Substitutions in a minibinder against ribosomal protein bS18-alanine N-acetyltransferase

The target is [ribosomal protein bS18]-alanine N-acetyltransferase from Legionellaceae.

Target sequence: MRPKIRPMQQNDIDRVYEIEVMSHRAPWSRDILSDCVLVGYDCRVIESKKRIEGYVICRYSFNVCHILNLCVAVSAQRKGYGRSLLRAVLSSLVNTNFDTVILEVRPSNVAALALYEKFGFRKDAIKEAYYQDENGYEDAILLKKLISKKQT

Starting design: MKLKDIGLKENYSEPQREVIAELLKDLLEAIEKGDSKKAKEKFKRLASLFKSPEDVIEAIKRA

Modelled complex:
Amino acid sequence: MRPKIRPMQQNDIDRVYEIEVMSHRAPWSRDILSDCVLVGYDCRVIESKKRIEGYVICRYSFNVCHILNLCVAVSAQRKGYGRSLLRAVLSSLVNTNFDTVILEVRPSNVAALALYEKFGFRKDAIKEAYYQDENGYEDAILLKKLISKKQT
Amino acid sequence: MKLKDIGLKENYSEPQREVIAELLKDLLEAIEKGDSKKAKEKFKRLASLFKSPEDVIEAIKRA
């Protein structure tokens, strides 16, 4: 059965936070995740059998979509959920005024790098010491994808 | 504007600070429109993120 992608709601935040804590070395706070919905970011969840297994959080500014967080529960990985979330965001930008998508990724996150490369993201810059956690600092790779606005 | 660790209770990452900056913009918009109910709600949320209410005011000045 195909999973469903839908807008994130406030009653989703406990499960989203559970995934965040289990998946990230420096997780966002629960209340900041809730604030993303409140301030009107594009926040979506992917749901399988009434269970949230992943999410994406995007900020739109001018012509740019900034993917701030894209995460899939460890127990639900390798089922294409990350790919489905990314595809949903990118396809929603076709025929809009948005022409650029950017995101940050850890160089050590080889799986995410491979996913983004398949979707046509290319390395644009290095943000030095961008990530900080109990193990120290890691640079971020800033990835960029251009969205074609052409219609034939 | 980058919202650095100016009066915040925790050391938030850059994308988390961007969310806080958006809350500040929402507060400013509510004040400008005279929506006192929304302004109070936004200020209350922001005050919970900063060490003091004065730090919220300082952040607004830099926005």

However plausible, the structures and binding effects described here are computed predictions, not measurements.

The Y12S+E14Y+V19A mutant is predicted to bind far worse than the starting design, which remains the working design. Originally, the binder's loop residue Y12 rests on target I32, while in its first helix E14 meets target Y130 and V19 lies against target I32, D35, C36 and Y41. The mutant has no reliable placement. Shrinking Y12 and V19 may strip away nonpolar contact, though no single substitution can be blamed.

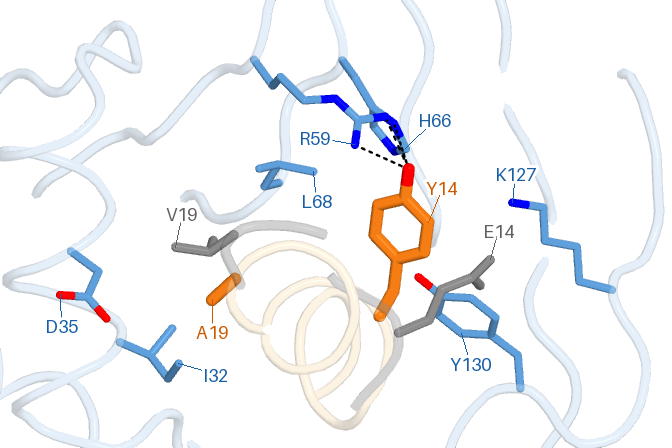
V19A and E14Y near target I32, D35 and Y130, with old side chains gray, new ones orange and target residues blue. Only one of the repeated predictions is pictured each time, with dashes for its possible hydrogen bonds; the text goes by what most predictions agree on, which may be fewer bonds.

N11L+S13I is predicted to impair binding severely and is dropped. These polar residues of the binder's loop only graze the target, N11 at Q132 and S13 at W28. Their hydrophobic replacements leave the binding arrangement uncertain, a result that such light contacts do not explain.

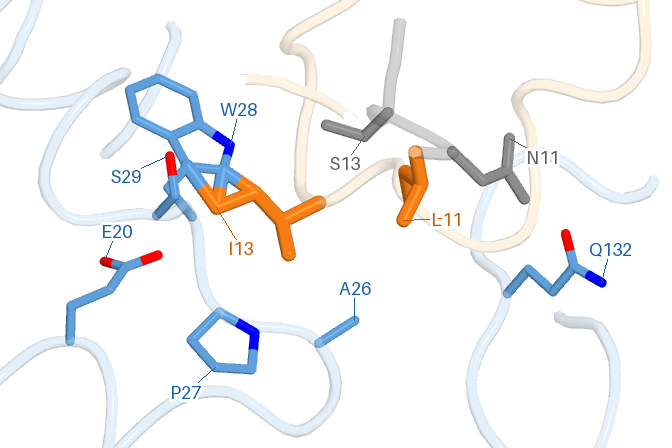
N11L and S13I near target W28, S29 and Q132.

Per the model, R45K+L49A sharply lowers affinity and is not kept. Both positions lie in the binder's second helix. Lysine preserves arginine's salt bridge to target D35 and adds contact with target L38, while alanine loses leucine's light touch on target I32. A positive charge at 45 is apparently not enough to sustain this pair.

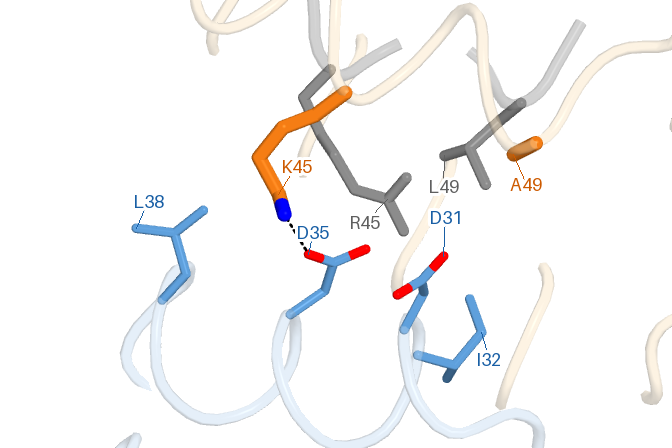
R45K and L49A beside target D31, I32, D35 and L38.

The computed binding call for Q16S+L49E is a large loss, and the working design stands. Binder Q16, in the first helix, lies against target W28 and I32 and hydrogen-bonds to the backbone of target S29. No dependable complex emerges for the mutant. Serine may be too short for that role, and glutamate at 49 would bring negative charge near target D31 and D35.

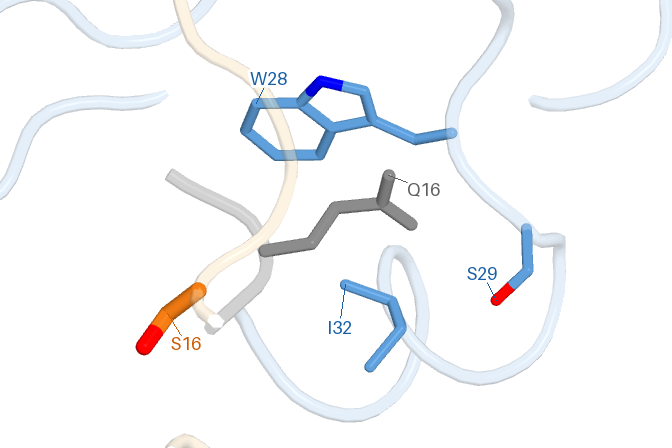
Q16S laid onto the earlier design's pose, with target W28, S29 and I32.

For P15S+V19I, predicted affinity declines steeply, so neither substitution is retained. In the binder's first helix, P15 rests on target W28 and V19 sits among target I32, D35, C36 and Y41. The mutant cannot be placed with confidence. Since mutants with smaller and larger residues at 19 both fare poorly, the fit may be tight, although each carries other changes.

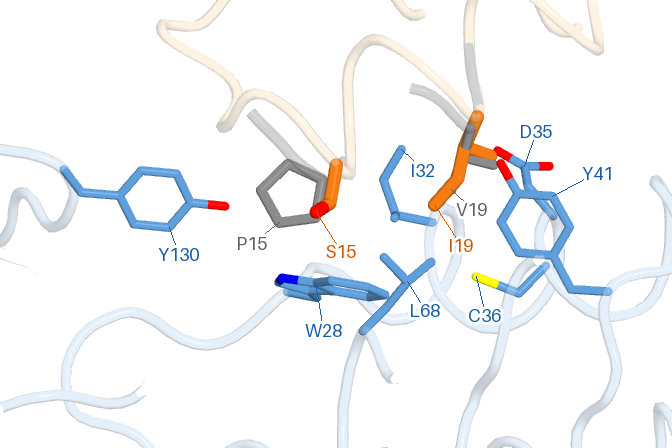
V19I and P15S near target W28, I32, C36 and Y41.

Should P15L+I20Q+L23M be made, recognition of the target is expected to deteriorate greatly, and the set is discarded. Binder P15, I20 and L23 form a nonpolar stripe along the first helix, meeting target W28, I32 and the D35 and V39 pair, respectively. The mutant's position is unresolved. A polar amide at 20 and a more flexible chain at 23 could weaken this stripe.

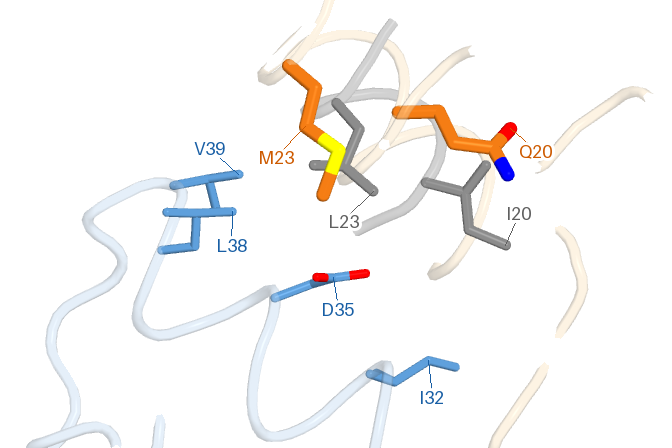
L23M and I20Q beside target I32, D35, L38 and V39.

The E22Q+S48I mutant outperforms the working design in predicted binding and takes its place. Binder residue 22 keeps its contact with target V39 while shedding its charge. In the second helix, I48 brushes target D31, where serine made no lasting contact. Binder R45 also gains a salt bridge to D31, and binder L49 settles against target I32. Less negative charge and more nonpolar surface may both suit this acidic, partly hydrophobic target helix.

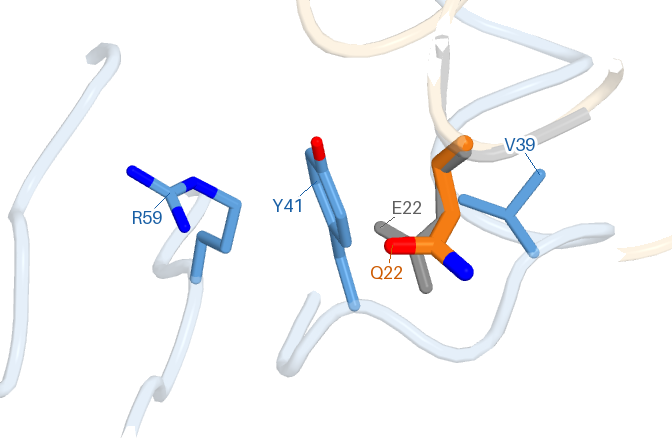
E22Q with target V39, Y41 and R59.

P15G+K44S+L49Y is predicted to improve binding, and all three substitutions are carried forward. Where binder L49 met only target I32, tyrosine lies against D31, I32 and D35, hydrogen-bonding to D35 and to the backbone of D31 and I32. Binder G15 keeps just a trace of proline's contact with target W28, position 44 stays off the interface, and binder Y12 leaves I32. Tyrosine's combination of ring and hydroxyl is the likeliest source of the gain, though it is not tested alone.

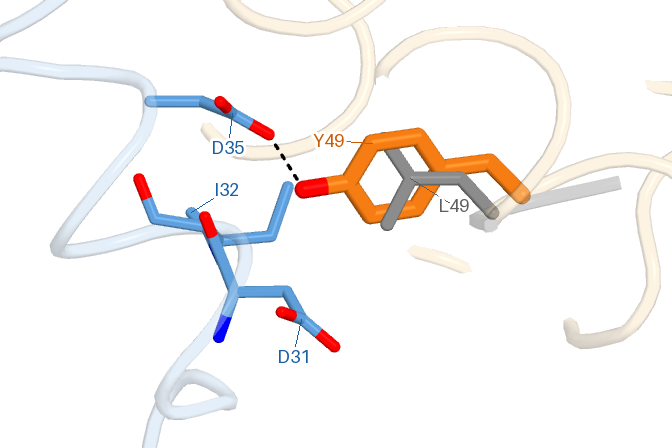
L49Y with target D31, I32 and D35.

According to the model, D5N+R17K leaves affinity essentially unaltered, so the working design is retained. Neither binder position, 5 in a loop or 17 in the first helix, holds a steady target contact before or after. Elsewhere, binder V19 gains contact with target C36 while binder E14 loses a salt bridge to target K127, shifts that may be minor or may offset each other.

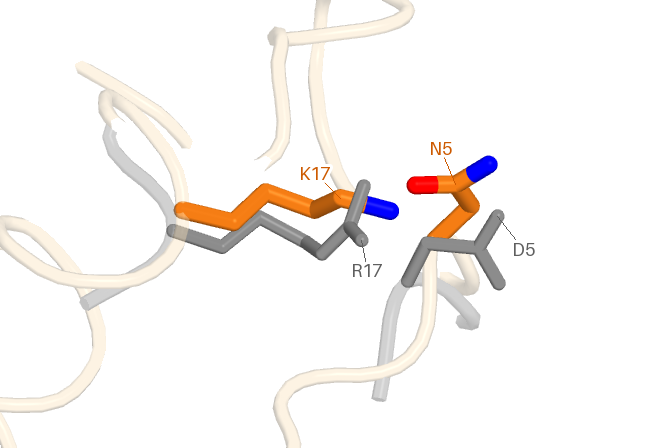
D5N and R17K, with no target residue close enough to be drawn.

The predicted binding call for I6D+E18I+K42Y is a gain, making this the working design. In the binder's first helix, E18 only skimmed target Y41, whereas isoleucine rests on L68 in a target strand. In the second, Y42 turns lysine's glancing contact with target L38 into a firm one. Binder position 6 remains off the interface. Binder N11 gains a hydrogen bond to target Q132, Q22 reaches target Y41, and V19 trades Y41 for C36. Covering two target leucines with largely nonpolar side chains plausibly explains the improvement.

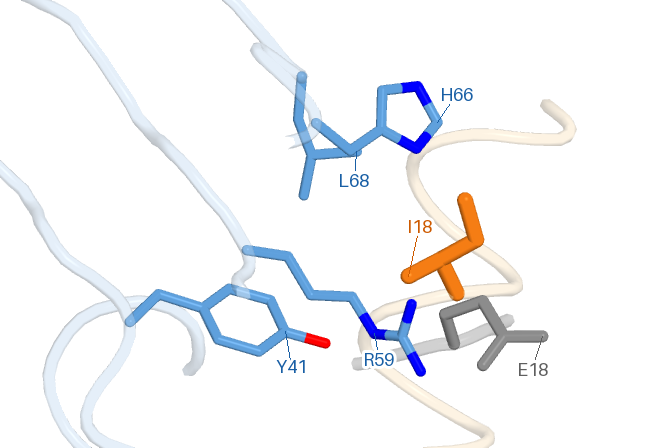
E18I with target Y41, R59, H66 and L68.

For Q22M+L23Y+D26E, modelled affinity falls far below the working design, which stays. All three binder positions face target V39 from the first helix: Q22 also meets target Y41, L23 also meets target D35, and D26 makes only marginal contact. The mutant finds no convincing placement. A tyrosine ring may be too bulky for leucine's space against the target helix.

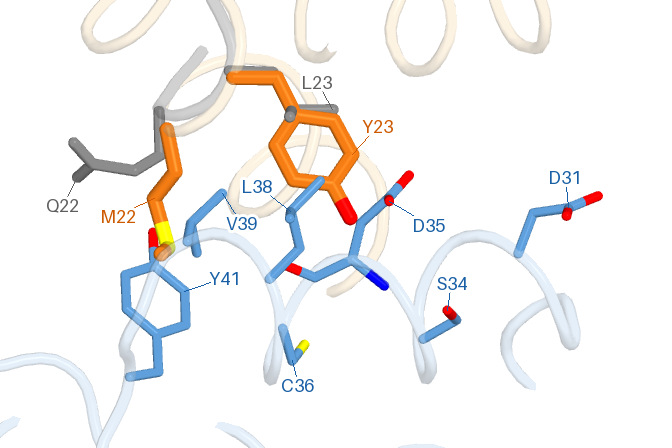
Q22M and L23Y laid onto the earlier design's pose, near target D35, V39 and Y41.

If E14D+Y49F is made, recognition is predicted to deteriorate markedly, and the pair is set aside. Aspartate shortens the binder side chain that rests on target Y130. Phenylalanine keeps the ring at binder position 49 but lacks the hydroxyl needed for side-chain hydrogen bonds to target D31, I32 and D35. The complex becomes uncertain, which fits an important role for that hydroxyl, though E14D may contribute.

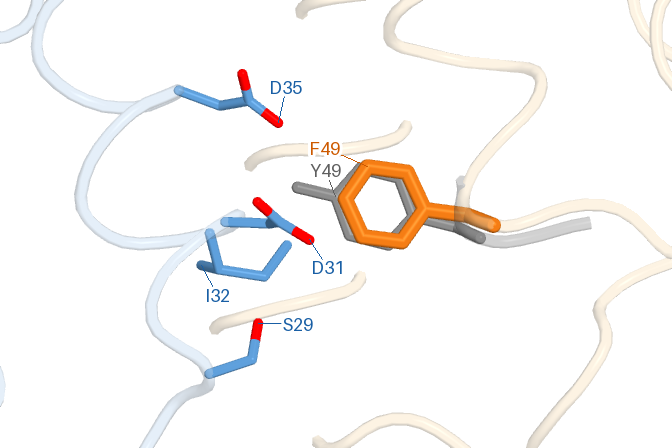
Y49F with target S29, D31, I32 and D35.

The S13R+Q16S mutant greatly underperforms the working design in predicted binding and is dropped. Binder loop residue 13 exchanges a faint contact with target W28 for equally faint ones with Y130 and Q132. Binder S16 still meets target I32 but loses both W28 and the hydrogen bond to the S29 backbone. Glutamine's reach appears necessary to engage all of these together.

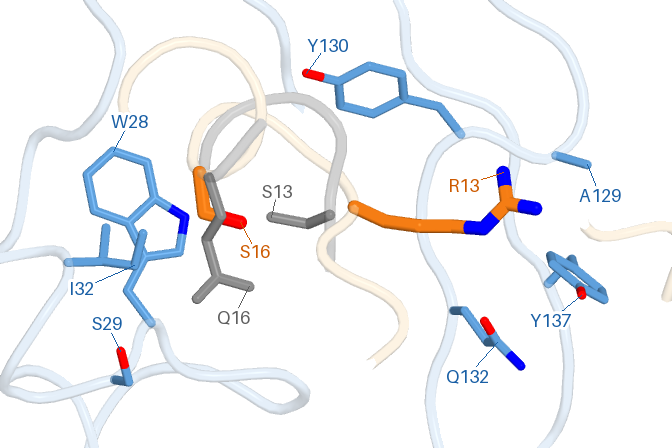
Q16S and S13R near target W28, S29, I32, Y130 and Q132.

Q16R+L23Y+E41H is expected to weaken binding severely and is not adopted. Binder E41, in the second helix, has only a slight contact with target L38 to lose. The other substitutions enlarge well-seated binder residues, Q16 against target W28, S29 and I32, and L23 against target D35 and V39. With no trustworthy structure for the mutant, crowding is only a possible explanation.

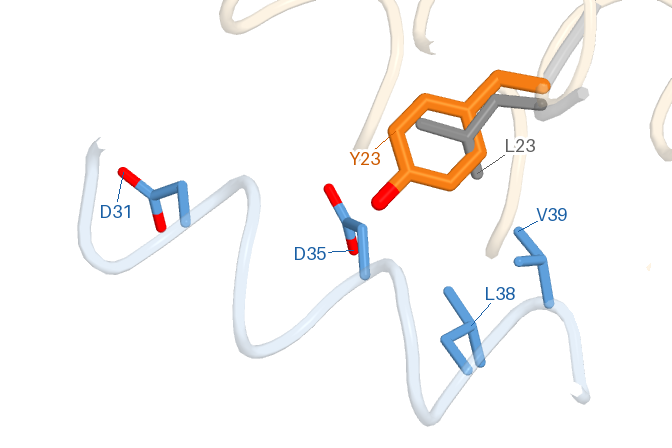
L23Y laid onto the earlier design's pose, with target D31, D35, L38 and V39.

Per the model, Q16I+D26G+Y42E reduces affinity drastically, leaving the working design in place. Isoleucine cannot supply binder Q16's side-chain hydrogen bond to target S29. Glycine may loosen the binder's first helix where D26 grazes target V39, and glutamate puts a charge where binder Y42 covered target L38. Any of these could explain why the mutant has no well-defined position.

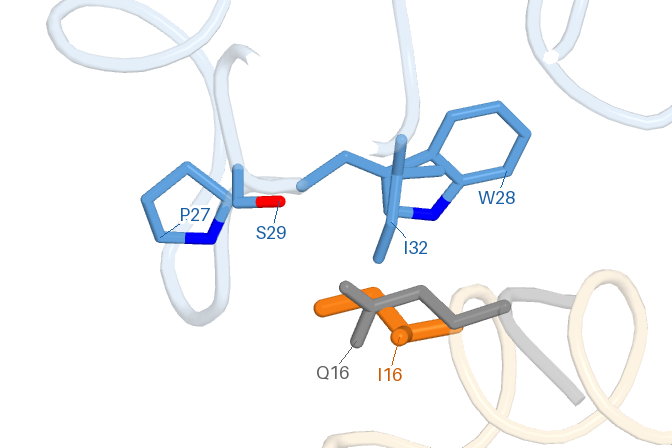
Q16I with target P27, W28, S29 and I32.

The computed binding call for G15A+I18L is no appreciable change, and the working design is kept. Binder A15 rests on target W28, where glycine only skirted W28 and Y130. Binder L18 gives up target L68 for R59 and a backbone hydrogen bond to target Y41, which binder V19 also regains. These first-helix positions seem to tolerate modest changes, perhaps because new contacts replace the old.

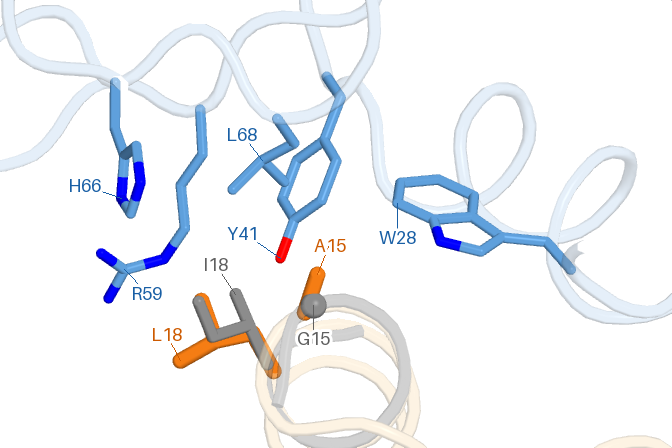
I18L and G15A near target W28, Y41, R59 and L68.

For L23A+K25E, expected affinity shows a large decline, so the pair is discarded. Alanine removes most of the binder side chain that lies on target D35 and V39, while binder K25 has no stable target contact in the working design. The mutant's placement is unreliable. Lost packing at 23 is the simpler explanation, although the charge reversal cannot be excluded.

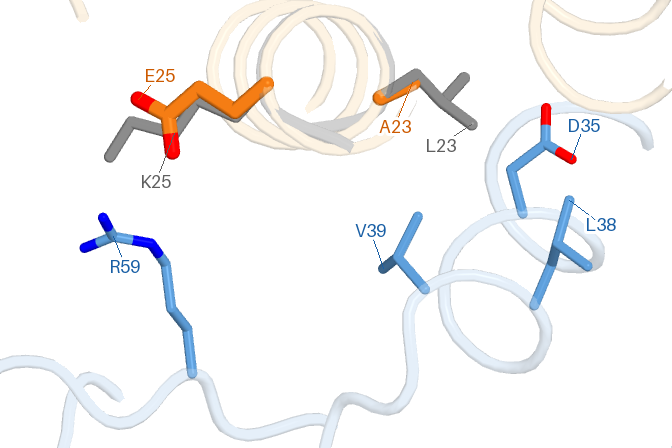
L23A and K25E laid onto the earlier design's pose, near target D35, V39 and R59.

Should Q16N+L23I+R45Y be made, recognition is expected to worsen greatly, and the working design stands. The binder shifts to a different pose. Its N16 hydrogen-bonds to target S29 and meets I32 but loses W28. Its I23 only grazes target V39 and Y41, where leucine sat firmly on D35 and V39. Its Y45 rests on target L38 and V39, without arginine's salt bridges to D31 and D35. The new contacts apparently cannot make up for those lost.

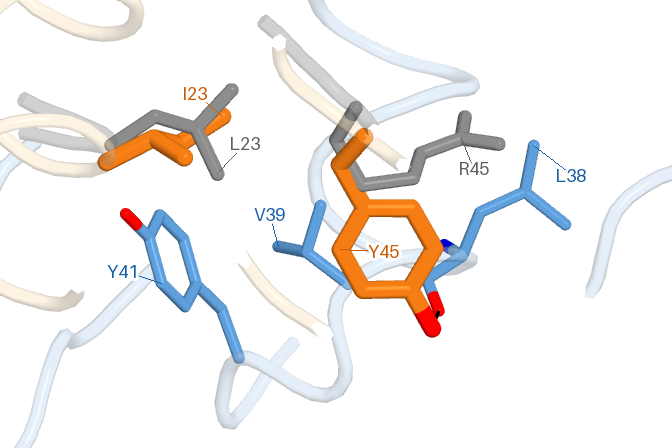
R45Y and L23I with target L38, V39 and Y41, the old binder laid onto the new pose.

The best design overall combines E22Q+S48I, P15G+K44S+L49Y and I6D+E18I+K42Y. It is predicted to bind far better than the starting design, with a confidently modelled interface.

Final design: MKLKDDGLKENYSEGQRIVIAQLLKDLLEAIEKGDSKKAKEYFSRLAIYFKSPEDVIEAIKRA

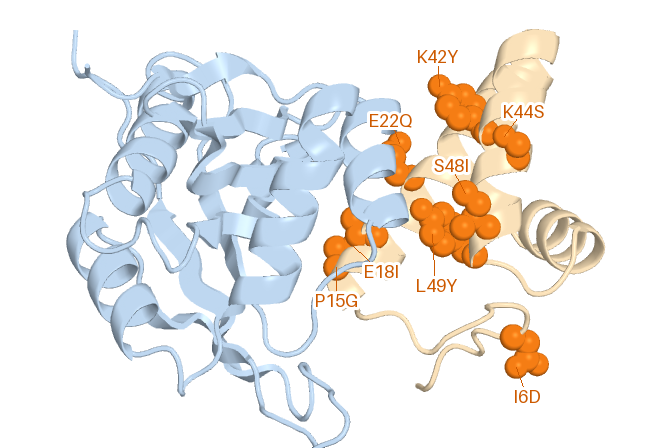
The whole final complex, with the target pale blue, the binder pale orange and side chains that differ from the start as orange spheres.

The predictions favor a binder that covers the nonpolar surface of the target helix from D31 to V39 while satisfying its aspartates. In the binder's second helix, this means arginine at 45 for salt bridges to target D31 and D35, and tyrosine at 49 to combine packing with hydrogen bonds. Tyrosine at 42 covers target L38, and isoleucine at 48 meets D31.

In the binder's first helix, the predictions favor glutamine at 16, long enough to meet target W28 and I32 while bonding to the S29 backbone. Aliphatic V19, I20 and L23 cover the target helix, and neutral Q22 meets target V39 and Y41. Binder position 18 accepts isoleucine or leucine toward the target's strands, and 15 accepts glycine or alanine. At the edge, binder N11 and E14 engage target Q132 and Y130.

The predictions disfavor replacing binder Q16, V19, L23 or R45, even conservatively, removing the Y49 hydroxyl, or placing glutamate at 42 or 49. Because every mutant combines substitutions, these preferences are inferences, best supported at 16 and 23, where varied replacements all accompany large predicted losses.